Student: How does an antibody grip a site where charged helices sit beside loops offering bare backbone and greasy side chains? The target is a KilA-N DNA-binding domain-containing protein from Mucilaginibacter.

Target: MSGQDQQPLNQVYWLRGQKVMIDEDVAALFQINLGVLRRAVSRNKRRFPPDFLFTPTSEEWLQLERQAGSSLRIGGGQIPLVFTEAGLLMASGVIKSDVAVKISIEIINGFFQIAKNINR

Starting Fv: VH: EVQLQQSGAELVRAGSSVKMSCKASGYTFTSHDMNWVKQRPGQGLEWIGYIYPGTGSTKYNEKFKGKTTLTVDKSSSTAYMQLRSLTSEDSAVYFCARLSQLGGWLVLAYWGQGTTLTVSS VL: DIQMTQTTSSLSASLGDRVTISCRASQDIGFQLNWYQQKPDGTVKLLIYYTDNLASGVPSRFSGSGSGTDYSLTISNLEQEDIATYFCQQLFLIHTTFGGGTKLEIK

The predicted pose of the binder on its target:
């Protein structure tokens, strides 16, 4: 009982015709706290255009809650950030966690294989 | 063109209530939060709260809970703010401002002209 | 709650001057800082959003900068129409707050 802090680790949602994650779940994915993630985004804001990262509208917030089946809460009344797939990939390159480093390396290797195949 | 037209100046007695309006045009009224902001003479801007007209959902600055009620009339695209138990501290200009999203970021991009409230004893 | 402080409440400058208006947040707000202009007739408009993005129709002589807790608005080549009060705002929290304003006058 006391050893179970979180049953579902991450949630993927559907907004704007694509898969997205909210910042709380992105932080959990990279095994960092939310404050660390938000500071990394702030320090690297030019790497996060609106197609990578945005704040949800009230209508989009309702859509997220309907998909979640429960209230989405960010501590201290913070407005959540929403990451697209491209935003998540960019975040993996700016975050200093073992998980993020591993993901970044896998992305680079995958891109390198695609580039090799195109040139062939 | 987005426009927010607020109701005219009000002179009311202390202890009474007042209800002012903000008529919206040029956009889908039900899709954007309407915010209310207070400005006392010689003072800065103070956020009162917002209402999302699509659902009627509200969020208030704790300081204004019990003082204010935000409502909407979807059919006329009009937002309302009621202030009750008026005191001289309620004398101010009150703005409505529509929440917008620019470049993925939330801002108050469109403002009404303000409604001046004077509370007399 | 996040308190926004504009320590300079009134500022006088000459036409053509470069003017900088400061805004400090009580905690890190992650660049989620907007600037608004209130003209003498009381009208308010968005000037800058997310620290340094100019709103539509805003002249390029306006610029924003800052990070963490410290932000500023700069007006280069000051013009008569820039007589106004300038407010910063954080939208990092749902409970948004504004600075006290800086009134700019031309001497």

Tutor: It has to match charges, pair hydrogen bonds and cover nonpolar patches all at once. Every structure and outcome here is computed, not measured. Numbering runs sequentially along each chain, and residues without a VH or VL label belong to the target.

Student: With the starting design as the reference, is VL p.Phe92Tyr predicted to be the better binder?

Tutor: Yes, far better, and it becomes the reference. VL Phe92 lies against Gln78 and pairs its backbone with Ile79. Tyrosine keeps both contacts and adds a hydrogen bond to Gln78, while VH Ser31 gains one to Glu59. Either addition may help.

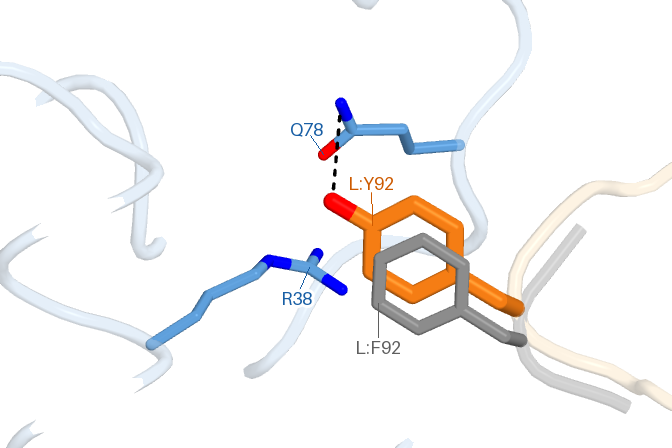
VL p.Phe92Tyr near Arg38 and Gln78, with the old side chain gray, the new one orange and target residues blue. These views use one predicted model apiece and draw its polar contacts as dashes; the text follows the consensus of the predictions, so the two can differ.

Student: Is VH p.Tyr50Arg/p.Tyr52Asp with VL p.Asp52His/p.Leu93Tyr a predicted improvement?

Tutor: No, a large step backward, with no reliable pose from which to read new contacts. The mutant removes VL Asp52's salt bridge to Lys45 and swaps the VH Tyr52 ring, which covers Ser58, Glu59 and Leu62, for an acid that might repel Glu59. No single edit can be blamed.

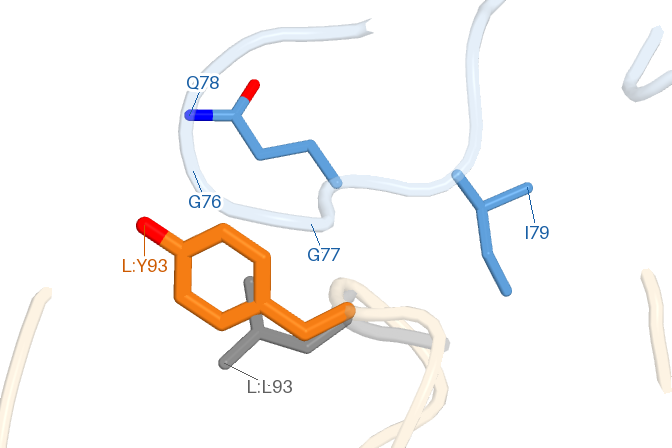
VL p.Leu93Tyr beside the loop from Gly76 to Ile79.

Student: Does VH p.Tyr52Pro with VL p.Gly30Asp outperform the reference?

Tutor: No, it is predicted to underperform badly, and its placement is uncertain. Proline probably cannot replace the ring's coverage and may bend CDR-H2. VL Gly30 only grazes Ser42, but aspartate there could also interfere.

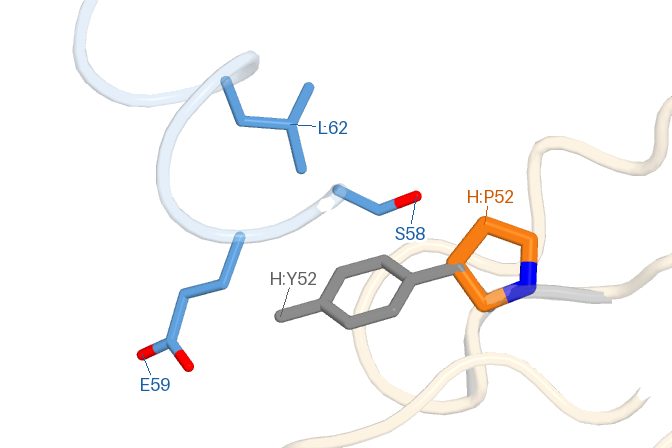
VH p.Tyr52Pro with Ser58, Glu59 and Leu62.

Student: Should VH p.Asp33Gln with VL p.Phe31Leu/p.Asp52Asn/p.Leu93Pro go into affinity maturation?

Tutor: No, it is expected to undermine binding severely. Four contacts are at stake: VH Asp33's hydrogen bond to Ser58, VL Phe31 against Ser42, the Lys45 salt bridge, and VL Leu93 against Gln78. No dependable pose shows which matters most.

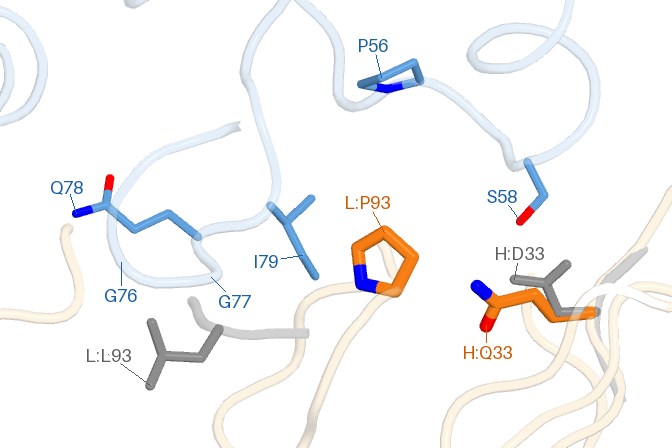
VL p.Leu93Pro and VH p.Asp33Gln with Ser58, Gly77 and Gln78.

Student: True or false: VH p.Tyr50Phe/p.Trp105Arg/p.Leu106Arg with VL p.Leu93Phe would favor binding.

Tutor: False; the prediction strongly disfavors it and settles on no pose. VH Trp105 and VH Leu106 together cover Leu53, Thr55, Ile79 and Leu81. Two arginines would put charge on that mostly nonpolar patch, a plausible but unisolated cause.

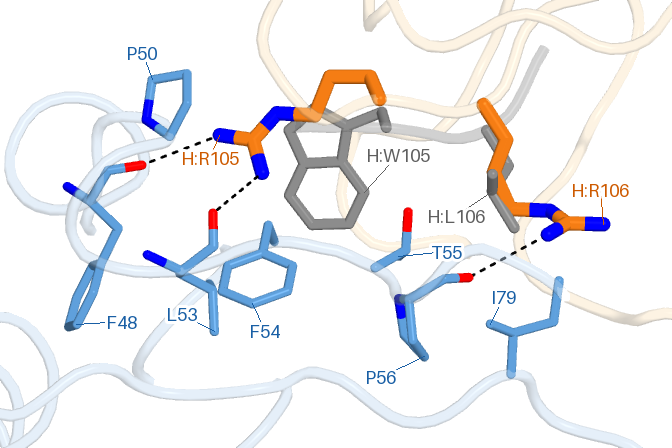
VH p.Trp105Arg/p.Leu106Arg with Leu53, Thr55 and Ile79.

Student: Is VH p.Asp33Ser/p.Tyr52Phe/p.Gly103Glu with VL p.Tyr92Asp predicted to bind better?

Tutor: No, far worse, without a trustworthy pose. VL Tyr92's ring no longer covers Gln78, the bond to Ser58 is at risk, and glutamate adds bulk and charge where VH Gly103 brushes Pro50. Any of these could contribute.

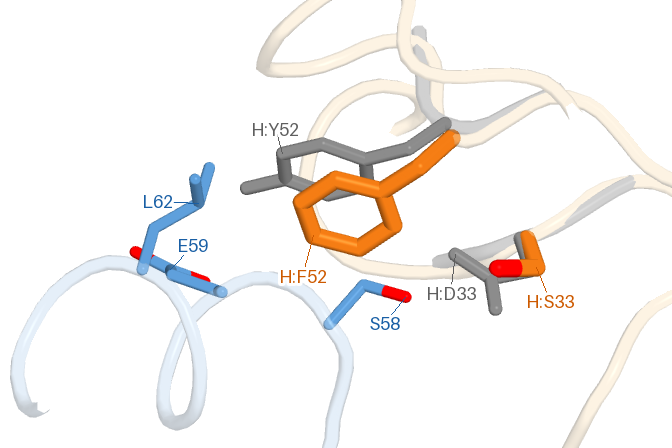
VH p.Asp33Ser/p.Tyr52Phe with Ser58, Glu59 and Leu62.

Student: Would VH p.Tyr50Glu with VL p.Asp52Asn/p.Leu91Pro/p.Leu93Phe improve on the reference?

Tutor: No, it is a major predicted setback, and the complex is unresolved. Asparagine cannot supply the charge opposite Lys45, and proline replaces VL Leu91, which rests on Ile79, possibly distorting CDR-L3.

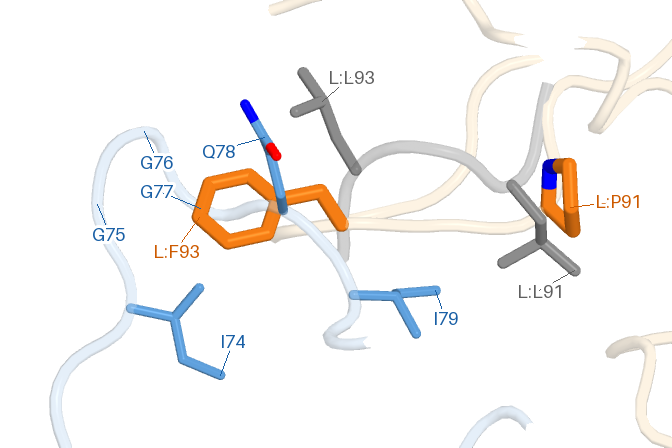
VL p.Leu91Pro/p.Leu93Phe along the loop from Ile74 to Ile79.

Student: Does VH p.Gln101Phe outperform the reference?

Tutor: No, it falls far short in the prediction, with no convincing pose. This time the edit stands alone. VH Gln101 hydrogen-bonds to Arg16 and the Thr55 backbone. A phenyl ring can do neither, so this spot seems to need a polar partner.

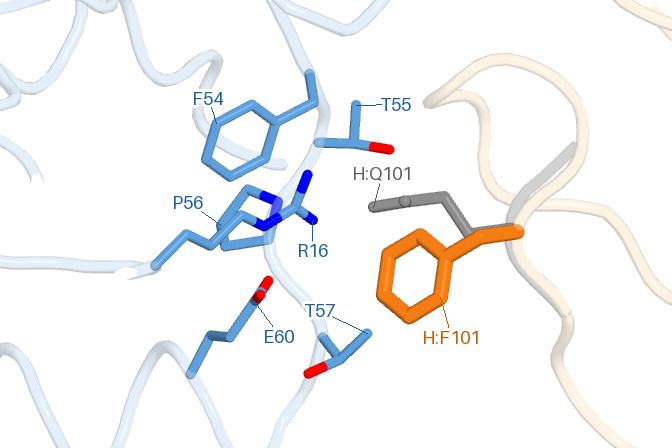
VH p.Gln101Phe with Arg16, Thr55 and Thr57.

Student: Should VL p.Asp52Leu go forward for maturation?

Tutor: No, it is predicted to weaken binding greatly and cannot be placed with confidence. Leucine is close to aspartate in size but uncharged, which suggests that the salt bridge to Lys45 is an important anchor.

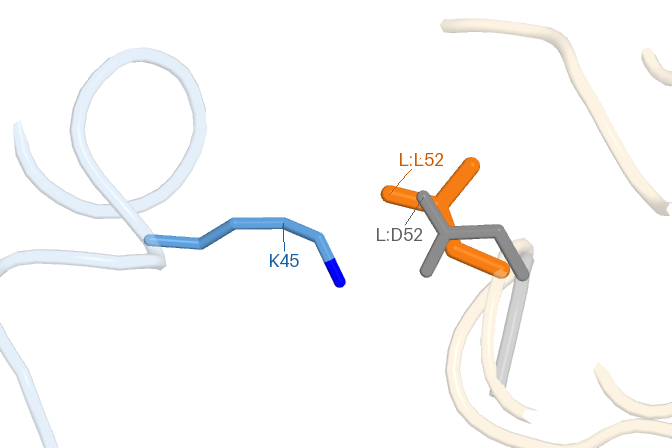
VL p.Asp52Leu opposite Lys45.

Student: True or false: VH p.Gln101Leu with VL p.Thr51Ser/p.Tyr92Val/p.Leu93Tyr would favor binding.

Tutor: False; modelled binding is far poorer and the pose doubtful. Leucine, like phenylalanine, cannot make VH Gln101's hydrogen bonds. That fits the earlier result, although two residues lying on Gln78 also change.

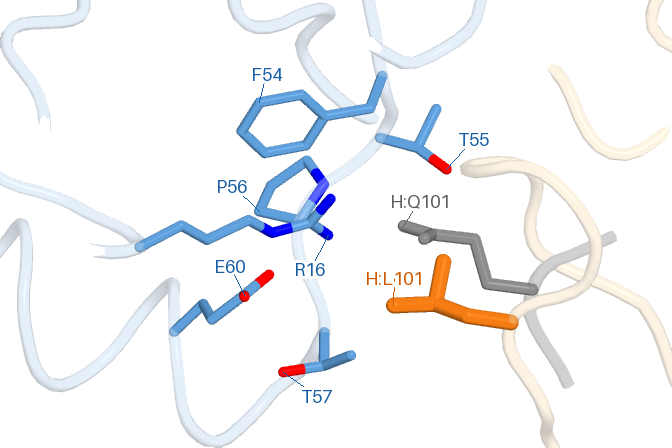
VH p.Gln101Leu with Arg16, Thr55 and Thr57.

Student: Is VH p.Ser57Asn with VL p.Tyr92Leu the better predicted binder?

Tutor: Yes, better, and both edits enter the reference. VL Leu92 loses the hydrogen bond to Gln78 but keeps the packing and the backbone pairing with Ile79. Neither residue at VH 57 makes steady contact. The contacts don't explain the gain, but that hydrogen bond looks dispensable.

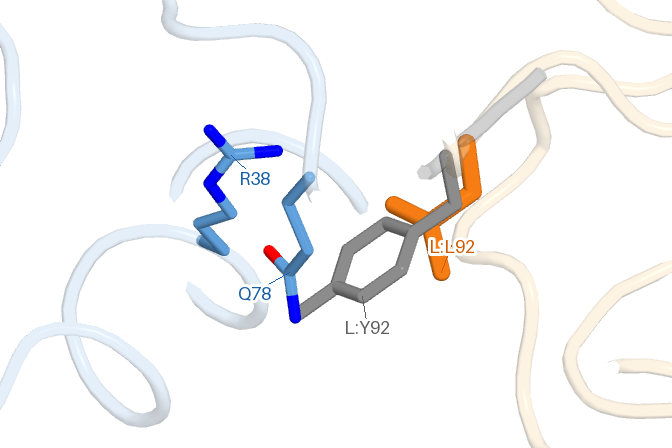
VL p.Tyr92Leu with Arg38 and Gln78.

Student: Is VL p.Leu92Tyr/p.His95Asn expected to be an improvement?

Tutor: No, a step backward. Tyrosine regains the Gln78 bond and reaches Arg38, and a few contacts form elsewhere. However, VH Tyr52 leaves Ser58 and Leu62, and VH Ser31 loses Glu59. VL 95 has no steady contact before or after, so the cause is unclear.

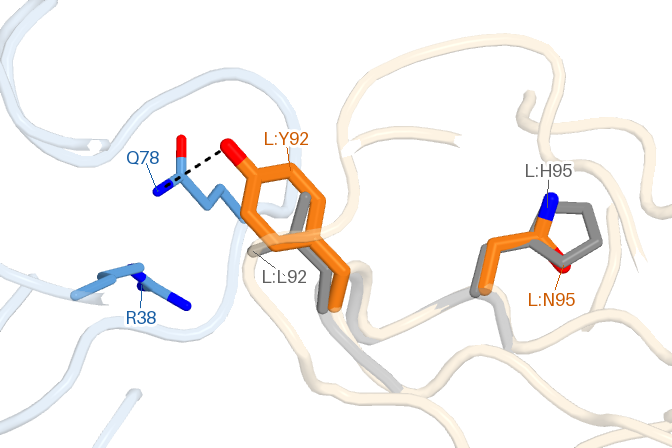
VL p.Leu92Tyr/p.His95Asn, with Arg38 and Gln78 drawn.

Student: Does VH p.Leu99Met/p.Ala109Leu with VL p.Leu92Tyr/p.Leu93Met outperform the reference?

Tutor: Yes, it is predicted to, and all four edits carry forward. VL Tyr92 now lies on Arg38 as well as Gln78, and flexible VL Met93 extends its packing from Gln78 to Gly77. VH Asn57 bonds to Glu59, and the VL Gly30 backbone to Arg38. The two VH edits make no steady contact but might reshape CDR-H3. No edit earns the credit alone.

Notice that VH Tyr52 and VH Ser31 lose the same contacts as in the previous mutant, so those losses alone don't decide the outcome.

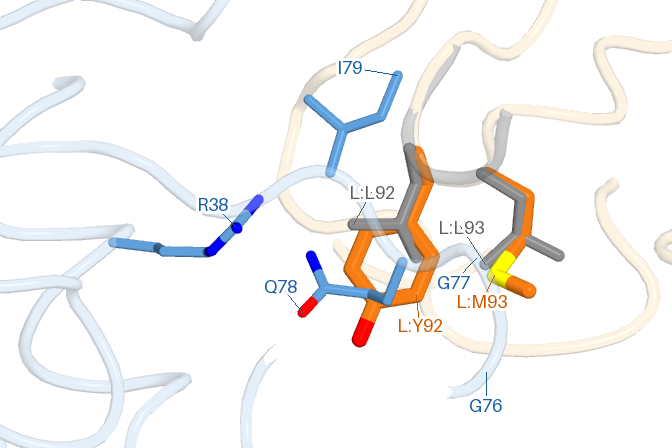
VL p.Leu92Tyr/p.Leu93Met with Arg38, Gly77 and Gln78.

Student: Should VH p.Gly104Asp join the maturation round?

Tutor: No, predicted binding drops steeply and no firm pose emerges. VH Gly104 hydrogen-bonds through its backbone to both the backbone and side chain of Thr55. So close an approach probably leaves no room for aspartate, or needs glycine's flexibility.

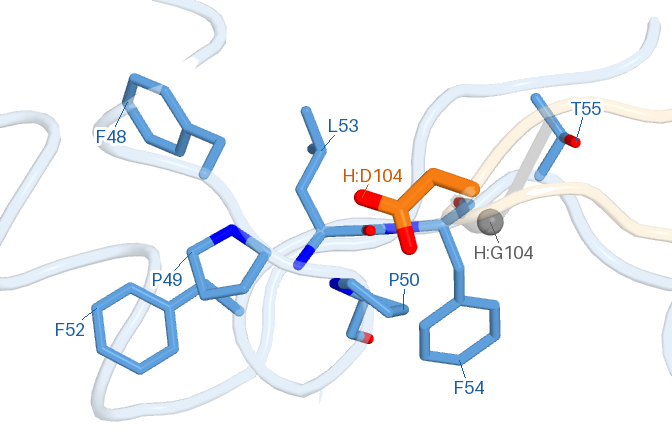
VH p.Gly104Asp with Pro50, Leu53, Phe54 and Thr55.

Student: True or false: VH p.Thr55Arg with VL p.Asp52Glu/p.Met93Val/p.Ile94Trp would favor binding.

Tutor: False; it is predicted to disfavor binding. VH Arg55 gains a salt bridge to Glu59 but sits near the like charge of Arg66. VL Glu52 keeps the Lys45 bridge, VL Val93 keeps its packing, and VL Trp94 spreads onto Thr57 and Ser58. Meanwhile, VH Asn57 loses Glu59, and VL Gly30 and VL Phe31 lose Arg38. Repulsion and those losses may outweigh the gains.

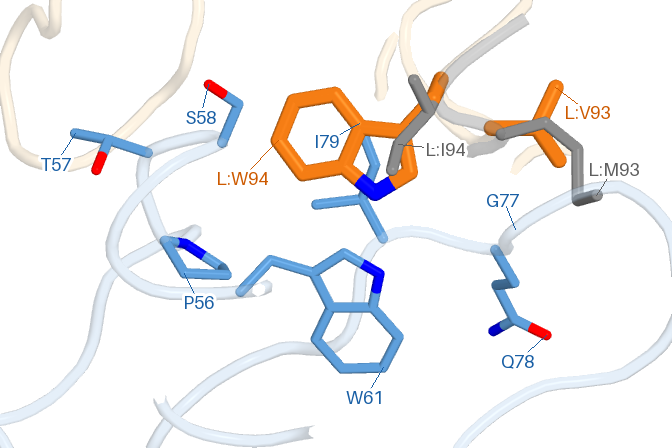
VL p.Met93Val/p.Ile94Trp with Ser58, Trp61, Gly77 and Ile79.

Student: Is VH p.Gly103Ile with VL p.Ile94Gln predicted to bind better?

Tutor: No, much worse, with no credible pose. VL Ile94 nestles against Trp61, Gly77 and Ile79, a nonpolar setting that probably suits glutamine poorly. Isoleucine at VH 103 could also crowd Pro50.

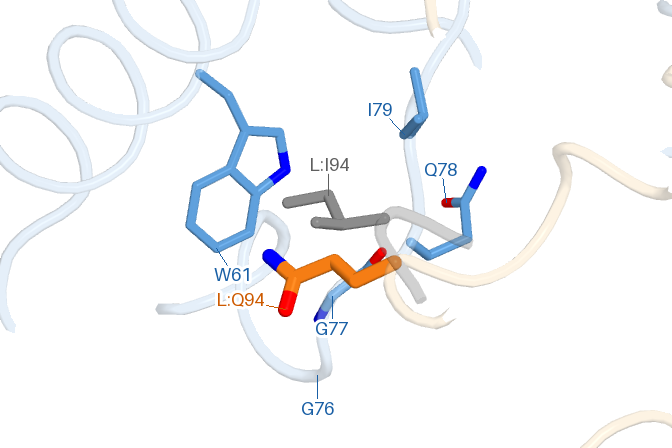
VL p.Ile94Gln with Trp61, Gly77 and Ile79.

Student: Which design comes out best overall?

Tutor: The one carrying VH p.Ser57Asn/p.Leu99Met/p.Ala109Leu and VL p.Phe92Tyr/p.Leu93Met. It is predicted to bind far better than the start, with a confidently modelled interface.

Its sequence: VH: EVQLQQSGAELVRAGSSVKMSCKASGYTFTSHDMNWVKQRPGQGLEWIGYIYPGTGNTKYNEKFKGKTTLTVDKSSSTAYMQLRSLTSEDSAVYFCARMSQLGGWLVLLYWGQGTTLTVSS VL: DIQMTQTTSSLSASLGDRVTISCRASQDIGFQLNWYQQKPDGTVKLLIYYTDNLASGVPSRFSGSGSGTDYSLTISNLEQEDIATYFCQQLYMIHTTFGGGTKLEIK

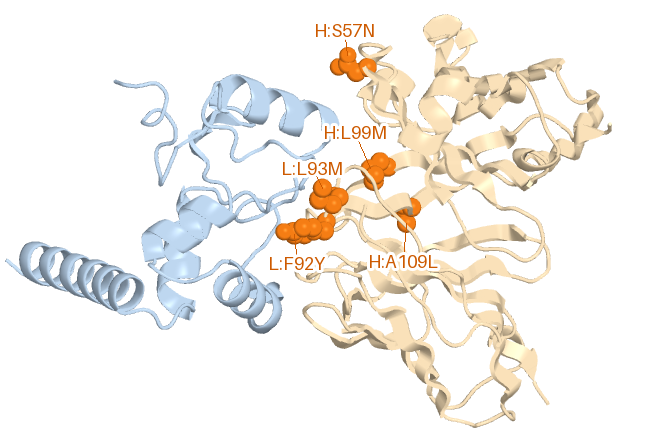
The whole final complex, with the target pale blue, the binder pale orange and side chains that differ from the start as orange spheres.

Student: What does this target want from a binder?

Tutor: The predictions favor three features that single edits support: an acid at VL 52 for Lys45, polar VH Gln101 beside the Thr55 backbone, and glycine at VH 104.

With less direct evidence, they favor nonpolar VH Trp105, VH Leu106 and VL Ile94 over Leu53, Trp61, Ile79 and Leu81. Tyrosine or leucine at VL 92 and methionine at VL 93 suit Gln78, while the backbone of CDR-L3 pairs with Gly77 and Ile79. VH Asp33, VH Tyr52 and VH Asn57 meet Ser58 and Glu59, and VL 30 to 32 meet Arg38.

They argue against greasy replacements for the polar anchors, and more tentatively against charge on the nonpolar patch, bulk at VH 103 and prolines at contact positions.